The target is a bacterial DUF4406 domain-containing protein.

Target sequence: MGGCKIKERIYISGAITGTFDYIDRFAKAQKRLEEQGYSVINPVSVNSAMPNDTSYEEYMEMAFTMLGMCGSIYMLSGWEKSCGANREYGYALAKDKIIIMEEAE

Starting antibody Fv, numbered sequentially along each chain: VH: EVQLVESGGGLVQPGGSLRLSCAASGFTSRFAIIHWVRQAPGKGLEWVSAISLFGDLTYYADSVKGRFTISRDNSKNTLYLQMNSLRAEDTAVYYCARYALVSPTTYLIEYVWGQGTLVTVSS VL: DIQMTQSPSSLSASVGDRVTITCQASQDIRDYLNWYQQKPGKAPKLLIYDATRLQTGVPSRFSGSGSGTDFTFTISSLQPEDIATYYCQQSDGYPRTFGQGTKVEIK

Modelled complex:
């Protein structure tokens, strides 16, 4: 019999600044990953509670803390054009996180 | 719950200017996509403009490009539309619309429209 | 620009009837399609987003289906309060574009 099953924790990374579709893209990714059995950290959801004067670098500090809690990172398609997502990708490489790429449509 | 209130509409002569405001009340996050949409009397809906999270990306319908400027003040939860060089065909009710994820624990997406503000461009 | 062709332009149906409205996009918009209800003198109200997802607080008699270029909006049992004009709107690209609208009346 299995004992308590611990879900793999996964961080969603992708373009937010300079886009108009990130709310939908992150929400759909979260639902899909949860259906696959992941425990998801979605930075759009978490960051939505922050004060409106939160800086870009403060969001990045939070992002690295959240990503540090995860064994995996999920890279939304188009992430290559995002400075924030590239920083998260570099962190994930340096910390040997499991990197999963969204298939391009 | 989020509520949006547009203001700044009125009667203006062709070639004139108006500044529309859209104030958000209730709990609001700057993690929102905010749009201006207009509706000429008796006509369908026409998208006008959108602005990204930090205002670093703006988009305009061709019919208003170069004449309208969208901006946002996240500290006041307020969206603006500066309308210059107004024409008779700009006569419409102007709505703002806000699209945002409202909870970190749910997938609820809030898509809220204001009640609109009438702009009449007439000599 | 992505053109949205909506049909019919108007319809009349009896209370309890199933109502179907279609919307066709000029290119593949995946599932990025919204349906709005607008009652006379009121702002539009979102009913369906991402082609099939029901907005919070919207009665379950409203539904949407489709993906790619062909989309359908359905009212399973028309009610008197459903008298309105209905619009589809693509959210895949900019500029955002709307269908021409469908006026729904009770006969």
């Amino acid at each position: 019999m299995g004992g308590c099953k611990i879900k793999e924790r996964i961080y969603i990374s992708g373009a937010i600044t300079g886009t108009f579709d990130y709310i939908d893209r992150f929400a759909k990714a979260q639902k899909r990953l949860e259906e696959q059995g992941y425990s998801v950290i979605n930075p759009v959801s978490v960051n939505s509670a922050m004060p409106n004067d939160t800086s870009y670098e403060e969001y990045m500090e939070m992002a690295f803390t959240m990503l540090g809690m995860c064994g995996s990172i999920y890279m939304l398609s188009g992430w290559e054009k995002s400075c924030g997502a590239n920083r998260e990708y570099g962190y994930a490489l340096a910390k040997d996180k499991i990197i999963i790429m969204e298939e391009a449509e | 719950e989020v509520q949006l209130v547009e203001s700044g509409g009125g009667l203006v002569q062709p070639g004139g200017s108006l500044r529309l405001s859209c104030a958000a009340s209730g709990f609001t996050s700057r993690f929102a996509i905010i749009h201006w949409v207009r509706q000429a009397p008796g006509k369908g809906l026409e998208w006008v403009s959108a602005i990204s999270l930090f205002g670093d990306l703006t988009y305009y319908a061709d019919s208003v490009k170069g004449r309208f400027t969208i901006s946002r003040d996240n500290s006041k939860n307020t969206l603006y539309l500066q309308m210059n060089s107004l024409r008779a065909e700009d006569t419409a009710v102007y709505y703002c619309a806000r699209y945002a994820l409202v909870s970190p624990t749910t997938y609820l997406i809030e898509y809220v429209w204001g009640q609109g503000t009438l702009v009449t461009v007439s000599s | 620009d992505i053109q949205m062709t909506q049909s019919p332009s108007s319809l009349s149906a009896s209370v309890g009837d199933r109502v179907t409205i279609t919307c066709q996009a000029s290119q593949d918009i995946r599932d990025y399609l919204n349906w709005y209800q607008q009652k006379p003198g009121k702002a539009p109200k979102l009913l369906i987003y991402d082609a099939t997802r029901l907005q919070t607080g919207v009665p379950s008699r409203f539904s949407g289906s489709g993906s790619g270029t062909d989309f359908t909006f359905t009212i399973s049992s028309l009610q008197p309060e459903d008298i309105a004009t209905y619009y589809c709107q693509q959210s895949d690209g900019y500029p955002r574009t709307f269908g021409q609208g469908t006026k729904v009346e009770i006969k």

Every structure and effect described here comes from a computational model's assessment of the interface, not from measurement.

## Trial 1: VH 33 and 52

With methionine in place of VH Ile33 and proline in place of VH Ser52, predicted affinity is lower than for the starting design. Neither antibody is placed reliably on the target, so contacts cannot explain the difference.

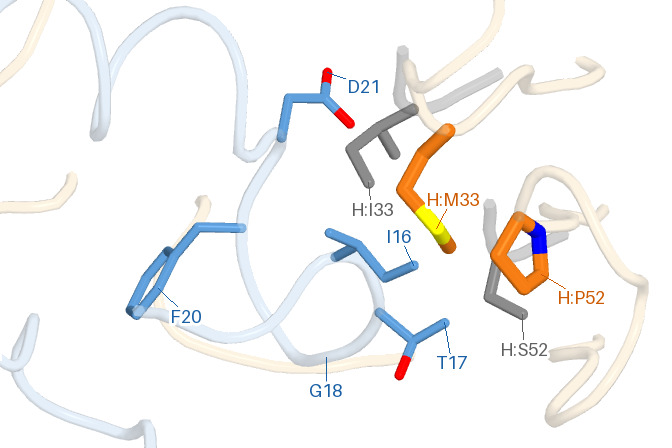
VH Ile33 to methionine and Ser52 to proline, overlaid near target Ile16, Phe20 and Asp21, with old side chains gray, new ones orange and target residues blue. In every panel, a dashed line is a polar contact in that particular model; the text follows the consensus of the predictions, so the two can differ.

## Trial 2: VH 29 and 33

Arginine in place of VH Ser29 and phenylalanine in place of VH Ile33 lower predicted affinity. Both add bulk to CDR-H1, but the binding mode remains too uncertain to interpret.

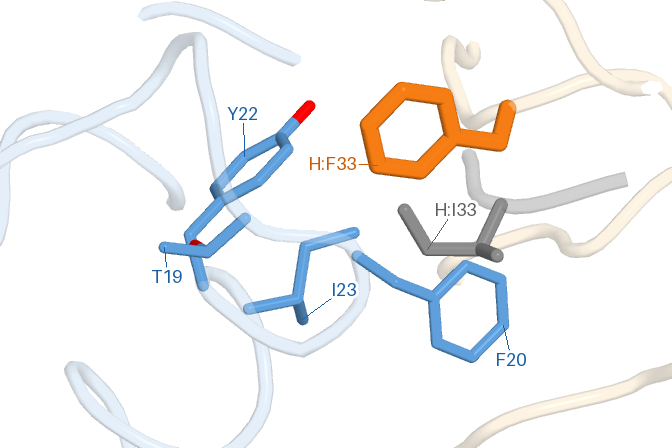
VH Ile33 to phenylalanine, with target Thr19, Phe20, Tyr22 and Ile23.

## Trial 3: VL 31 and 32

Tyrosine in place of VL Asp31 and arginine in place of VL Tyr32 give lower predicted affinity. CDR-L1 becomes more positive, though there is still no dependable structure to show what it meets.

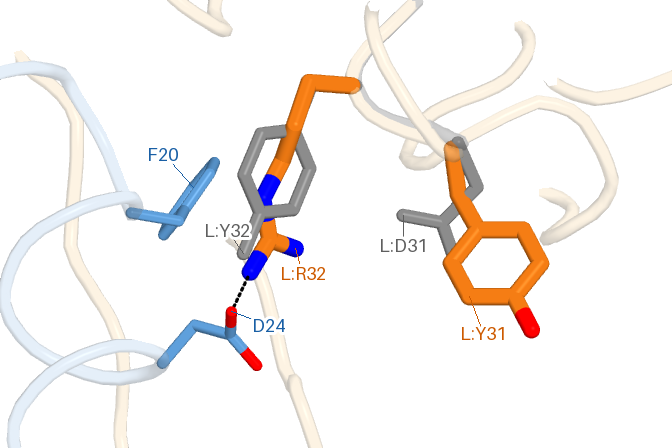
VL Asp31 to tyrosine and Tyr32 to arginine, overlaid near target Phe20 and Asp24.

## Trial 4: VH 28, 31 and 107

VH takes valine in place of Thr28, leucine in place of Phe31 and glutamine in place of Tyr107, and predicted affinity is lower. The mutations remove aromatic rings from CDR-H1 and CDR-H3, but the unsettled pose leaves the cause open.

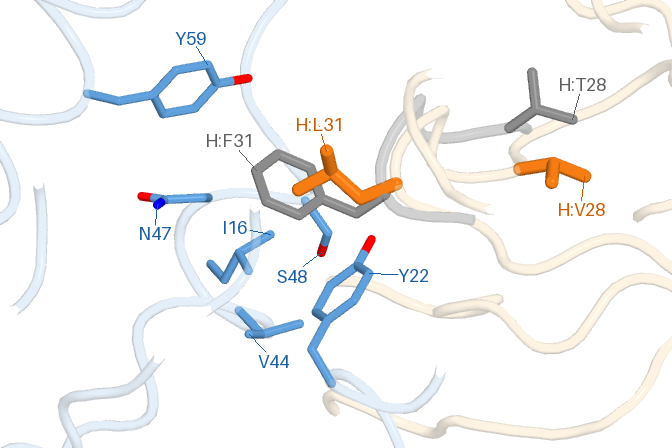
VH Phe31 to leucine and Thr28 to valine, with target Ile16, Tyr22, Ser48 and Tyr59.

## Trial 5: VH 100 and 103, VL 30

With leucine in place of VH Ala100, glycine in place of VH Ser103 and serine in place of VL Arg30, predicted affinity is higher. All three are carried forward in the best design so far.

A well-defined complex now appears. In CDR-H3, Leu100 rests against target Ser48 and Gly103 grazes target Ser45, while VL Ser30 hydrogen bonds to target Arg32. Leucine may supply useful packing, and removing an arginine near target Arg32 may relieve repulsion, but neither effect is tested alone.

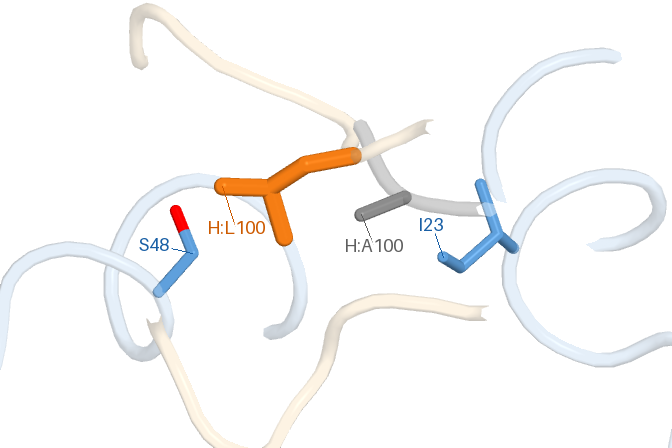
VH Ala100 to leucine, with target Ile23 and Ser48.

## Trial 6: VH 28 and VL 52

Leucine in place of VH Thr28 and aspartate in place of VL Thr52 make predicted affinity much higher, and both are kept.

Their own contacts do not explain the gain. VH 28 hydrogen bonds to target Asn52 through its backbone either way, and VL 52 has no lasting contact before or after. Elsewhere, VH Phe27, Phe31 and Phe54 gain packing against target Asn52, Ser48 and Ile16 respectively, while VH Ile33 and Leu100 lose some. The loops may be seated better overall.

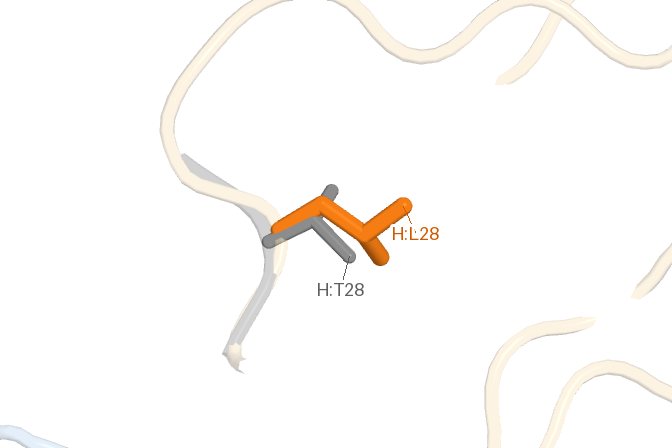
VH Thr28 to leucine, with no target residue near enough to draw.

## Trial 7: VH 100 and 104

With proline in place of VH Leu100 and glycine in place of VH Pro104, predicted affinity is lower than for the best design so far.

The old residues touch the target only lightly, and the new ones less still. The clearer loss is at VH Leu101, which stops packing against target Ala27, Val44 and Ser45. Moving a proline probably reshapes CDR-H3 and displaces this neighbor.

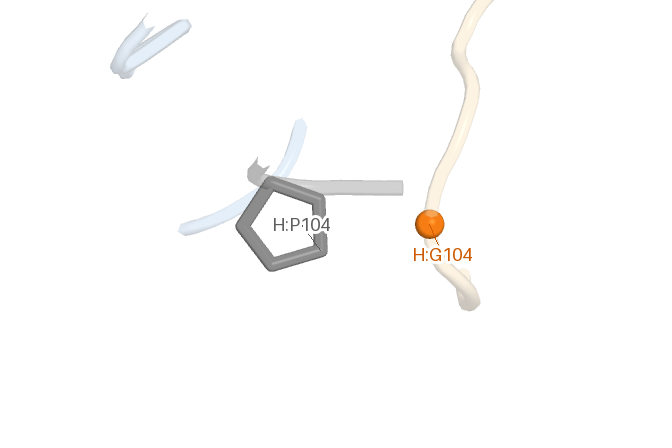
VH Pro104 to glycine in an overlay, with no target residue within drawing range.

## Trial 8: VH 50 and VL 32

Tyrosine in place of VH Ala50 and glutamine in place of VL Tyr32 lower predicted affinity sharply.

Beforehand, VH Ala50 lies against target Phe20, and VL Tyr32 packs along target Lys28 and hydrogen bonds to target Arg32. The variant has no trustworthy pose. Crowding of target Phe20 and loss of the VL ring are both plausible causes.

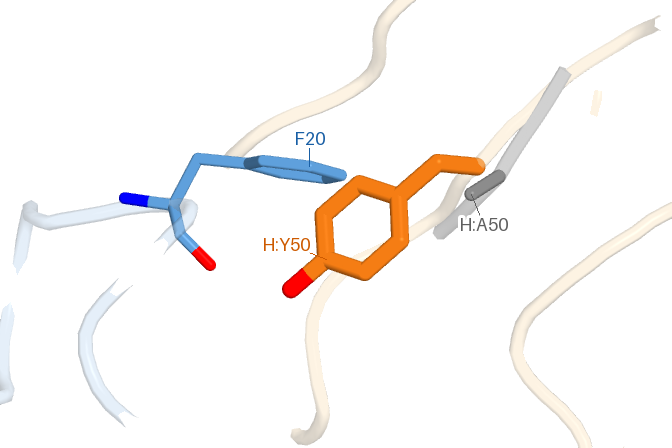
VH Ala50 to tyrosine, laid onto the earlier pose beside target Phe20.

## Trial 9: VH 28, 31, 52 and 54

VH receives phenylalanine in place of Leu28, serine in place of Phe31, glycine in place of Ser52 and isoleucine in place of Phe54. Predicted affinity is much lower.

VH Phe31 nestles among target Ile16, Tyr22, Asn47, Ser48 and Tyr59, whereas serine reaches only Ser48. VH 28 loses its backbone bond to target Asn52, VH 52 loosens from target Phe20, and VH 54 keeps target Tyr22 but gives up Ile16 and Thr17. This broad loss of packing probably accounts for the fall.

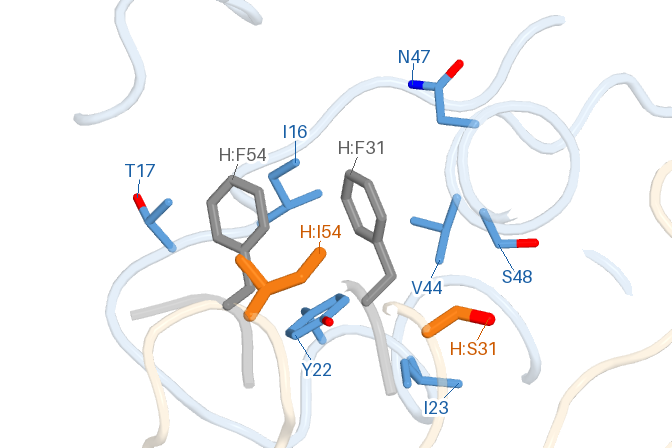
VH Phe31 to serine and Phe54 to isoleucine, with target Ile16, Thr17, Tyr22 and Ser48.

## Trial 10: VH 27, 57 and 101, VL 30

Threonine in place of VH Phe27, asparagine in place of VH Leu57, tryptophan in place of VH Leu101 and glycine in place of VL Ser30 give lower predicted affinity.

The tryptophan spreads onto target Ile23, Phe26 and Gln30 but lacks leucine's backbone bond to target Ser48. VH 27 loses most of its contact with target Asn52, and VL 30 its bond to target Arg32. New contacts, including a bond from VH Asn57 to the target Thr19 backbone, apparently do not compensate.

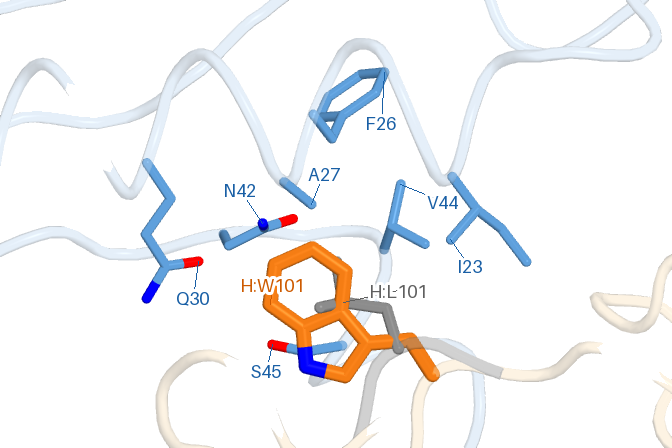
VH Leu101 to tryptophan, with target Ile23, Phe26, Ala27, Gln30 and Ser45.

## Trial 11: VH 59, 102 and 107

In VH, isoleucine in place of Tyr59, threonine in place of Val102 and phenylalanine in place of Tyr107 leave predicted affinity about the same. They are not kept.

VH 59 still covers target Phe20, and VH 102 still skims target Ser45. VH 107 loses its contacts with target Ala27, Gln30, Lys31 and Glu34. Either these are dispensable, or new packing by VH Ile33 and Leu100 offsets them.

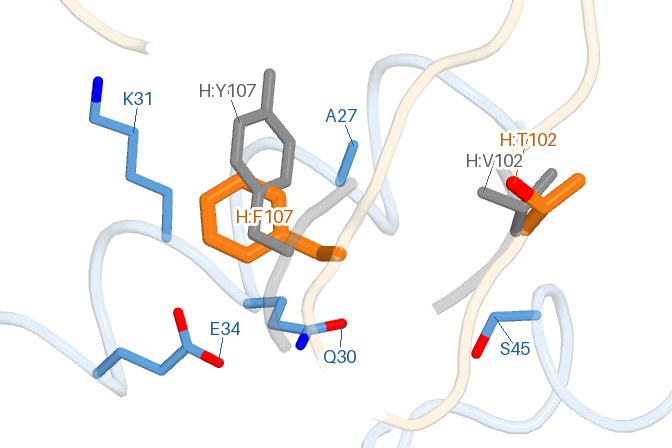
VH Tyr107 to phenylalanine and Val102 to threonine, with target Ala27, Gln30, Lys31, Glu34 and Ser45.

## Trial 12: VH 51, VL 94 and 96

With valine in place of VH Ile51, leucine in place of VL Tyr94 and phenylalanine in place of VL Arg96, predicted affinity is far lower.

VL Arg96 forms a salt bridge with target Asp24, which phenylalanine cannot do. VL 94 retains target Phe20 but loses Asp21, and VH 51 stays marginal. Depriving an interface carboxylate of its countercharge is a likely cost, though that mutation is not isolated.

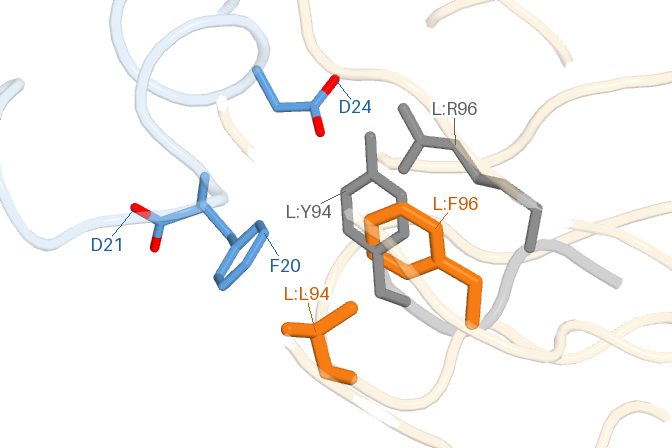
VL Tyr94 to leucine and Arg96 to phenylalanine, with target Phe20, Asp21 and Asp24.

## Trial 13: VH 52, 54, 55 and 104

VH takes asparagine in place of Ser52, isoleucine in place of Phe54, aspartate in place of Gly55 and glycine in place of Pro104. Predicted affinity is higher, and this becomes the best design so far.

VH 52 trades packing against target Phe20 for contact with Tyr22 and hydrogen bonds to the target backbone at Ile16 and Thr19. VH 55, previously without a partner, meets target Thr17 and bonds to the backbone of target Gly18. Short polar side chains suit such a loop, whose backbone groups are not tied up in a helix. VH Thr106 also gains a bond to target Glu34.

VH Ile54 and Gly104 make less contact than their predecessors. Each also appears in an earlier losing trial, so they may merely be tolerated here.

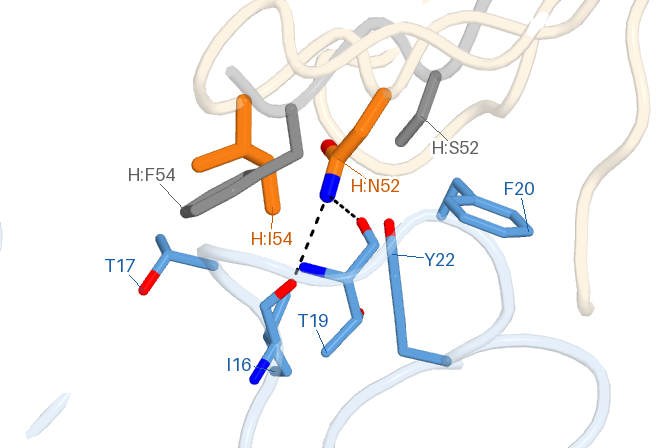
VH Ser52 to asparagine and Phe54 to isoleucine, with target Ile16, Thr17, Thr19, Phe20 and Tyr22.

## Trial 14: VH 57 and 59, VL 31

With phenylalanine in place of VH Leu57, lysine in place of VH Tyr59 and lysine in place of VL Asp31, predicted affinity is essentially unchanged. The mutations are dropped.

Both new VH residues lie against target Phe20. VL Asp31 pairs with target Lys31 but also sits near the like-charged target Glu35, and lysine makes neither contact. VL Asp50 loses its bridge to target Lys31 too. Added packing and reduced repulsion may balance the lost salt bridges.

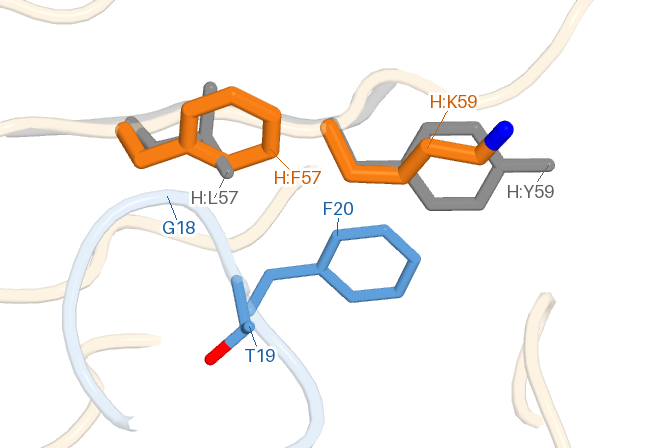
VH Leu57 to phenylalanine and Tyr59 to lysine, with target Gly18, Thr19 and Phe20.

## Trial 15: VH 28 and 100

Glycine in place of VH Leu28 and phenylalanine in place of VH Leu100 lower predicted affinity.

Glycine keeps the backbone bond to target Asn52, but VH Phe27 loses its packing there and VH Phe31 lets go of target Tyr22. VH 100 leaves target Ser48 and only brushes Ile23. A more flexible CDR-H1, a poorly fitting ring, or both could be responsible.

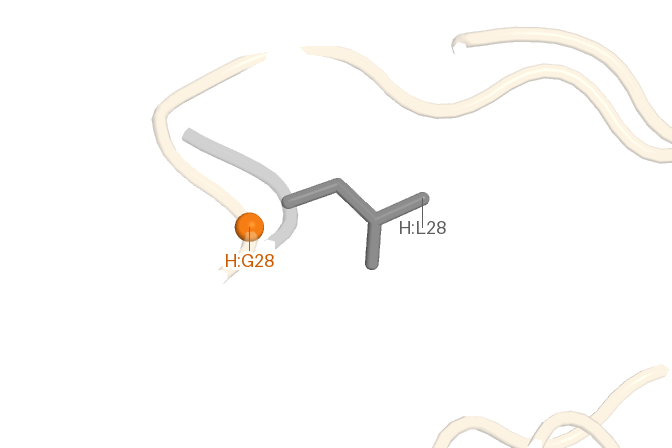
VH Leu28 to glycine, with no target residue close enough to show.

## Trial 16: VH 31 and 55

With isoleucine in place of VH Phe31 and asparagine in place of VH Asp55, predicted affinity comes out lower.

Isoleucine picks up target Val44 but loses target Ile16, Tyr59 and the backbone bond to Tyr22. VH Asn55 bonds to the target backbone at Ile16, Thr17 and Thr19 rather than Gly18, while VH Asn52 shifts its bonding to target Phe20. Since the hydrogen bonds are largely redistributed, the missing ring may be the greater cost.

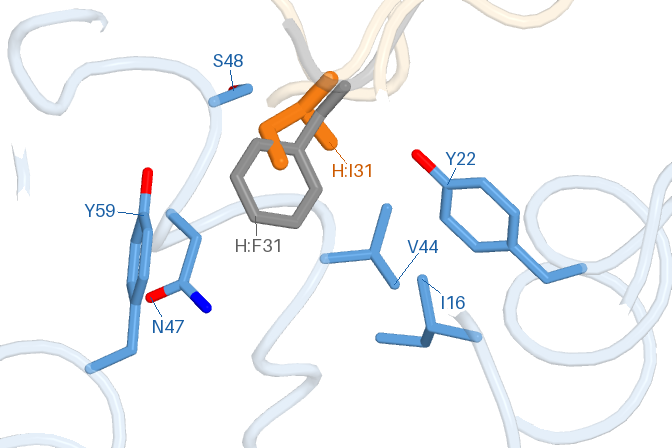
VH Phe31 to isoleucine, with target Ile16, Tyr22, Val44, Asn47, Ser48 and Tyr59.

## Trial 17: VH 31, 52, 55 and 57

VH carries glycine in place of Phe31, tyrosine in place of Asn52, serine in place of Asp55 and methionine in place of Leu57. Predicted affinity is much lower.

The antibody can no longer be positioned with confidence. The old residues together hold the target loop from Ile16 to Thr19, along with Tyr22, so removing the ring and its polar partners at once probably dismantles that grip.

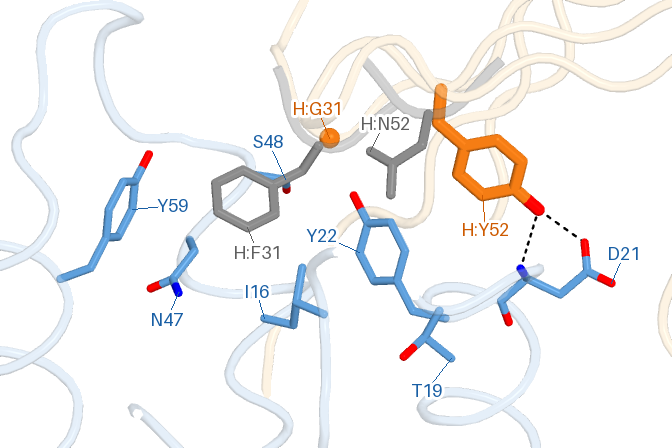
VH Phe31 to glycine and Asn52 to tyrosine, with target Ile16, Thr19, Tyr22 and Tyr59.

## Trial 18: VH 29, 30 and 57, VL 50

Alanine in place of VH Ser29, lysine in place of VH Arg30, alanine in place of VH Leu57 and tyrosine in place of VL Asp50 yield lower predicted affinity.

Lysine preserves arginine's contacts with target Asn52, Thr54 and Tyr59. However, VH 29 loses its bond to the target Ser48 backbone, and VH 57 exchanges target Gly18 and Thr19 for Phe20. VL 50 swaps its salt bridge with target Lys31 for contacts with Asp24 and Ala27. The lost polar pairings may outweigh these gains.

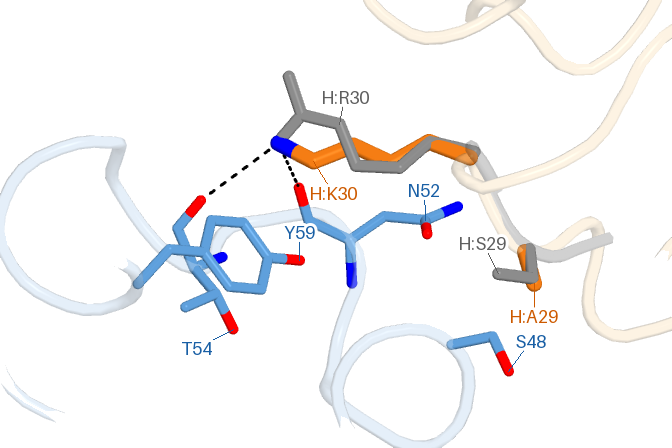
VH Arg30 to lysine and Ser29 to alanine, with target Ser48, Asn52, Thr54 and Tyr59.

## What the predictions favor

The best design overall comes from trial 13 and includes the mutations of trials 5 and 6. Its interface is confidently modelled, and its predicted affinity is much higher than at the start.

Final design: VH: EVQLVESGGGLVQPGGSLRLSCAASGFLSRFAIIHWVRQAPGKGLEWVSAINLIDDLTYYADSVKGRFTISRDNSKNTLYLQMNSLRAEDTAVYYCARYLLVGGTTYLIEYVWGQGTLVTVSS VL: DIQMTQSPSSLSASVGDRVTITCQASQDISDYLNWYQQKPGKAPKLLIYDADRLQTGVPSRFSGSGSGTDFTFTISSLQPEDIATYYCQQSDGYPRTFGQGTKVEIK

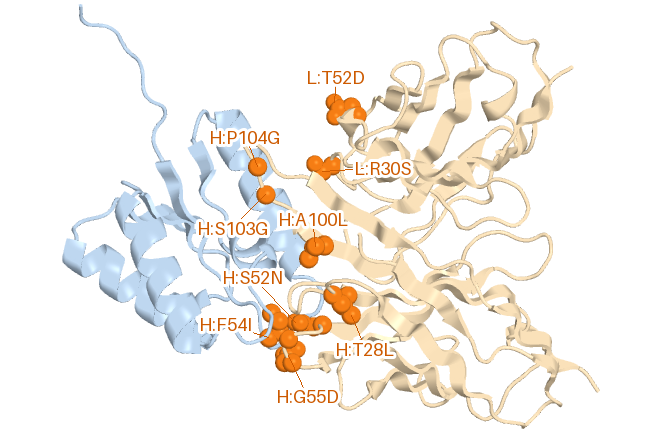
The whole final complex, with the target pale blue, the binder pale orange and side chains that differ from the start as orange spheres.

Every trial combines mutations, so preferences at single positions are inferences. In CDR-H1, the predictions favor phenylalanine at VH 31, between target Ile16, Tyr22 and Tyr59; every variant with a smaller residue there fares worse. Leucine at VH 28, a hydroxyl at VH 29 and a long basic side chain at VH 30 support contact around target Ser48 and Asn52.

In CDR-H2, they favor short hydrogen-bonding side chains, Asn52 and Asp55, facing the target backbone from Ile16 to Thr19. VH 59 seems more permissive, since tyrosine, isoleucine and lysine all cover target Phe20. In CDR-H3, leucines at 100 and 101 suit the helical surface around target Ala27, Val44 and Ser48.

VL supplies complementary charge: Arg96 for target Asp24, Asp92 for target Lys28, Asp31 and Asp50 for target Lys31, and Arg53 for target Glu34. The bridges to target Lys31 appear negotiable, as trial 14 loses them at no net predicted cost.

The predictions argue against shrinking VH Phe31, replacing VL Arg96 with a nonpolar residue, removing the ring of VL Tyr32, or putting bulky aromatics at VH 50, 52, 100 or 101.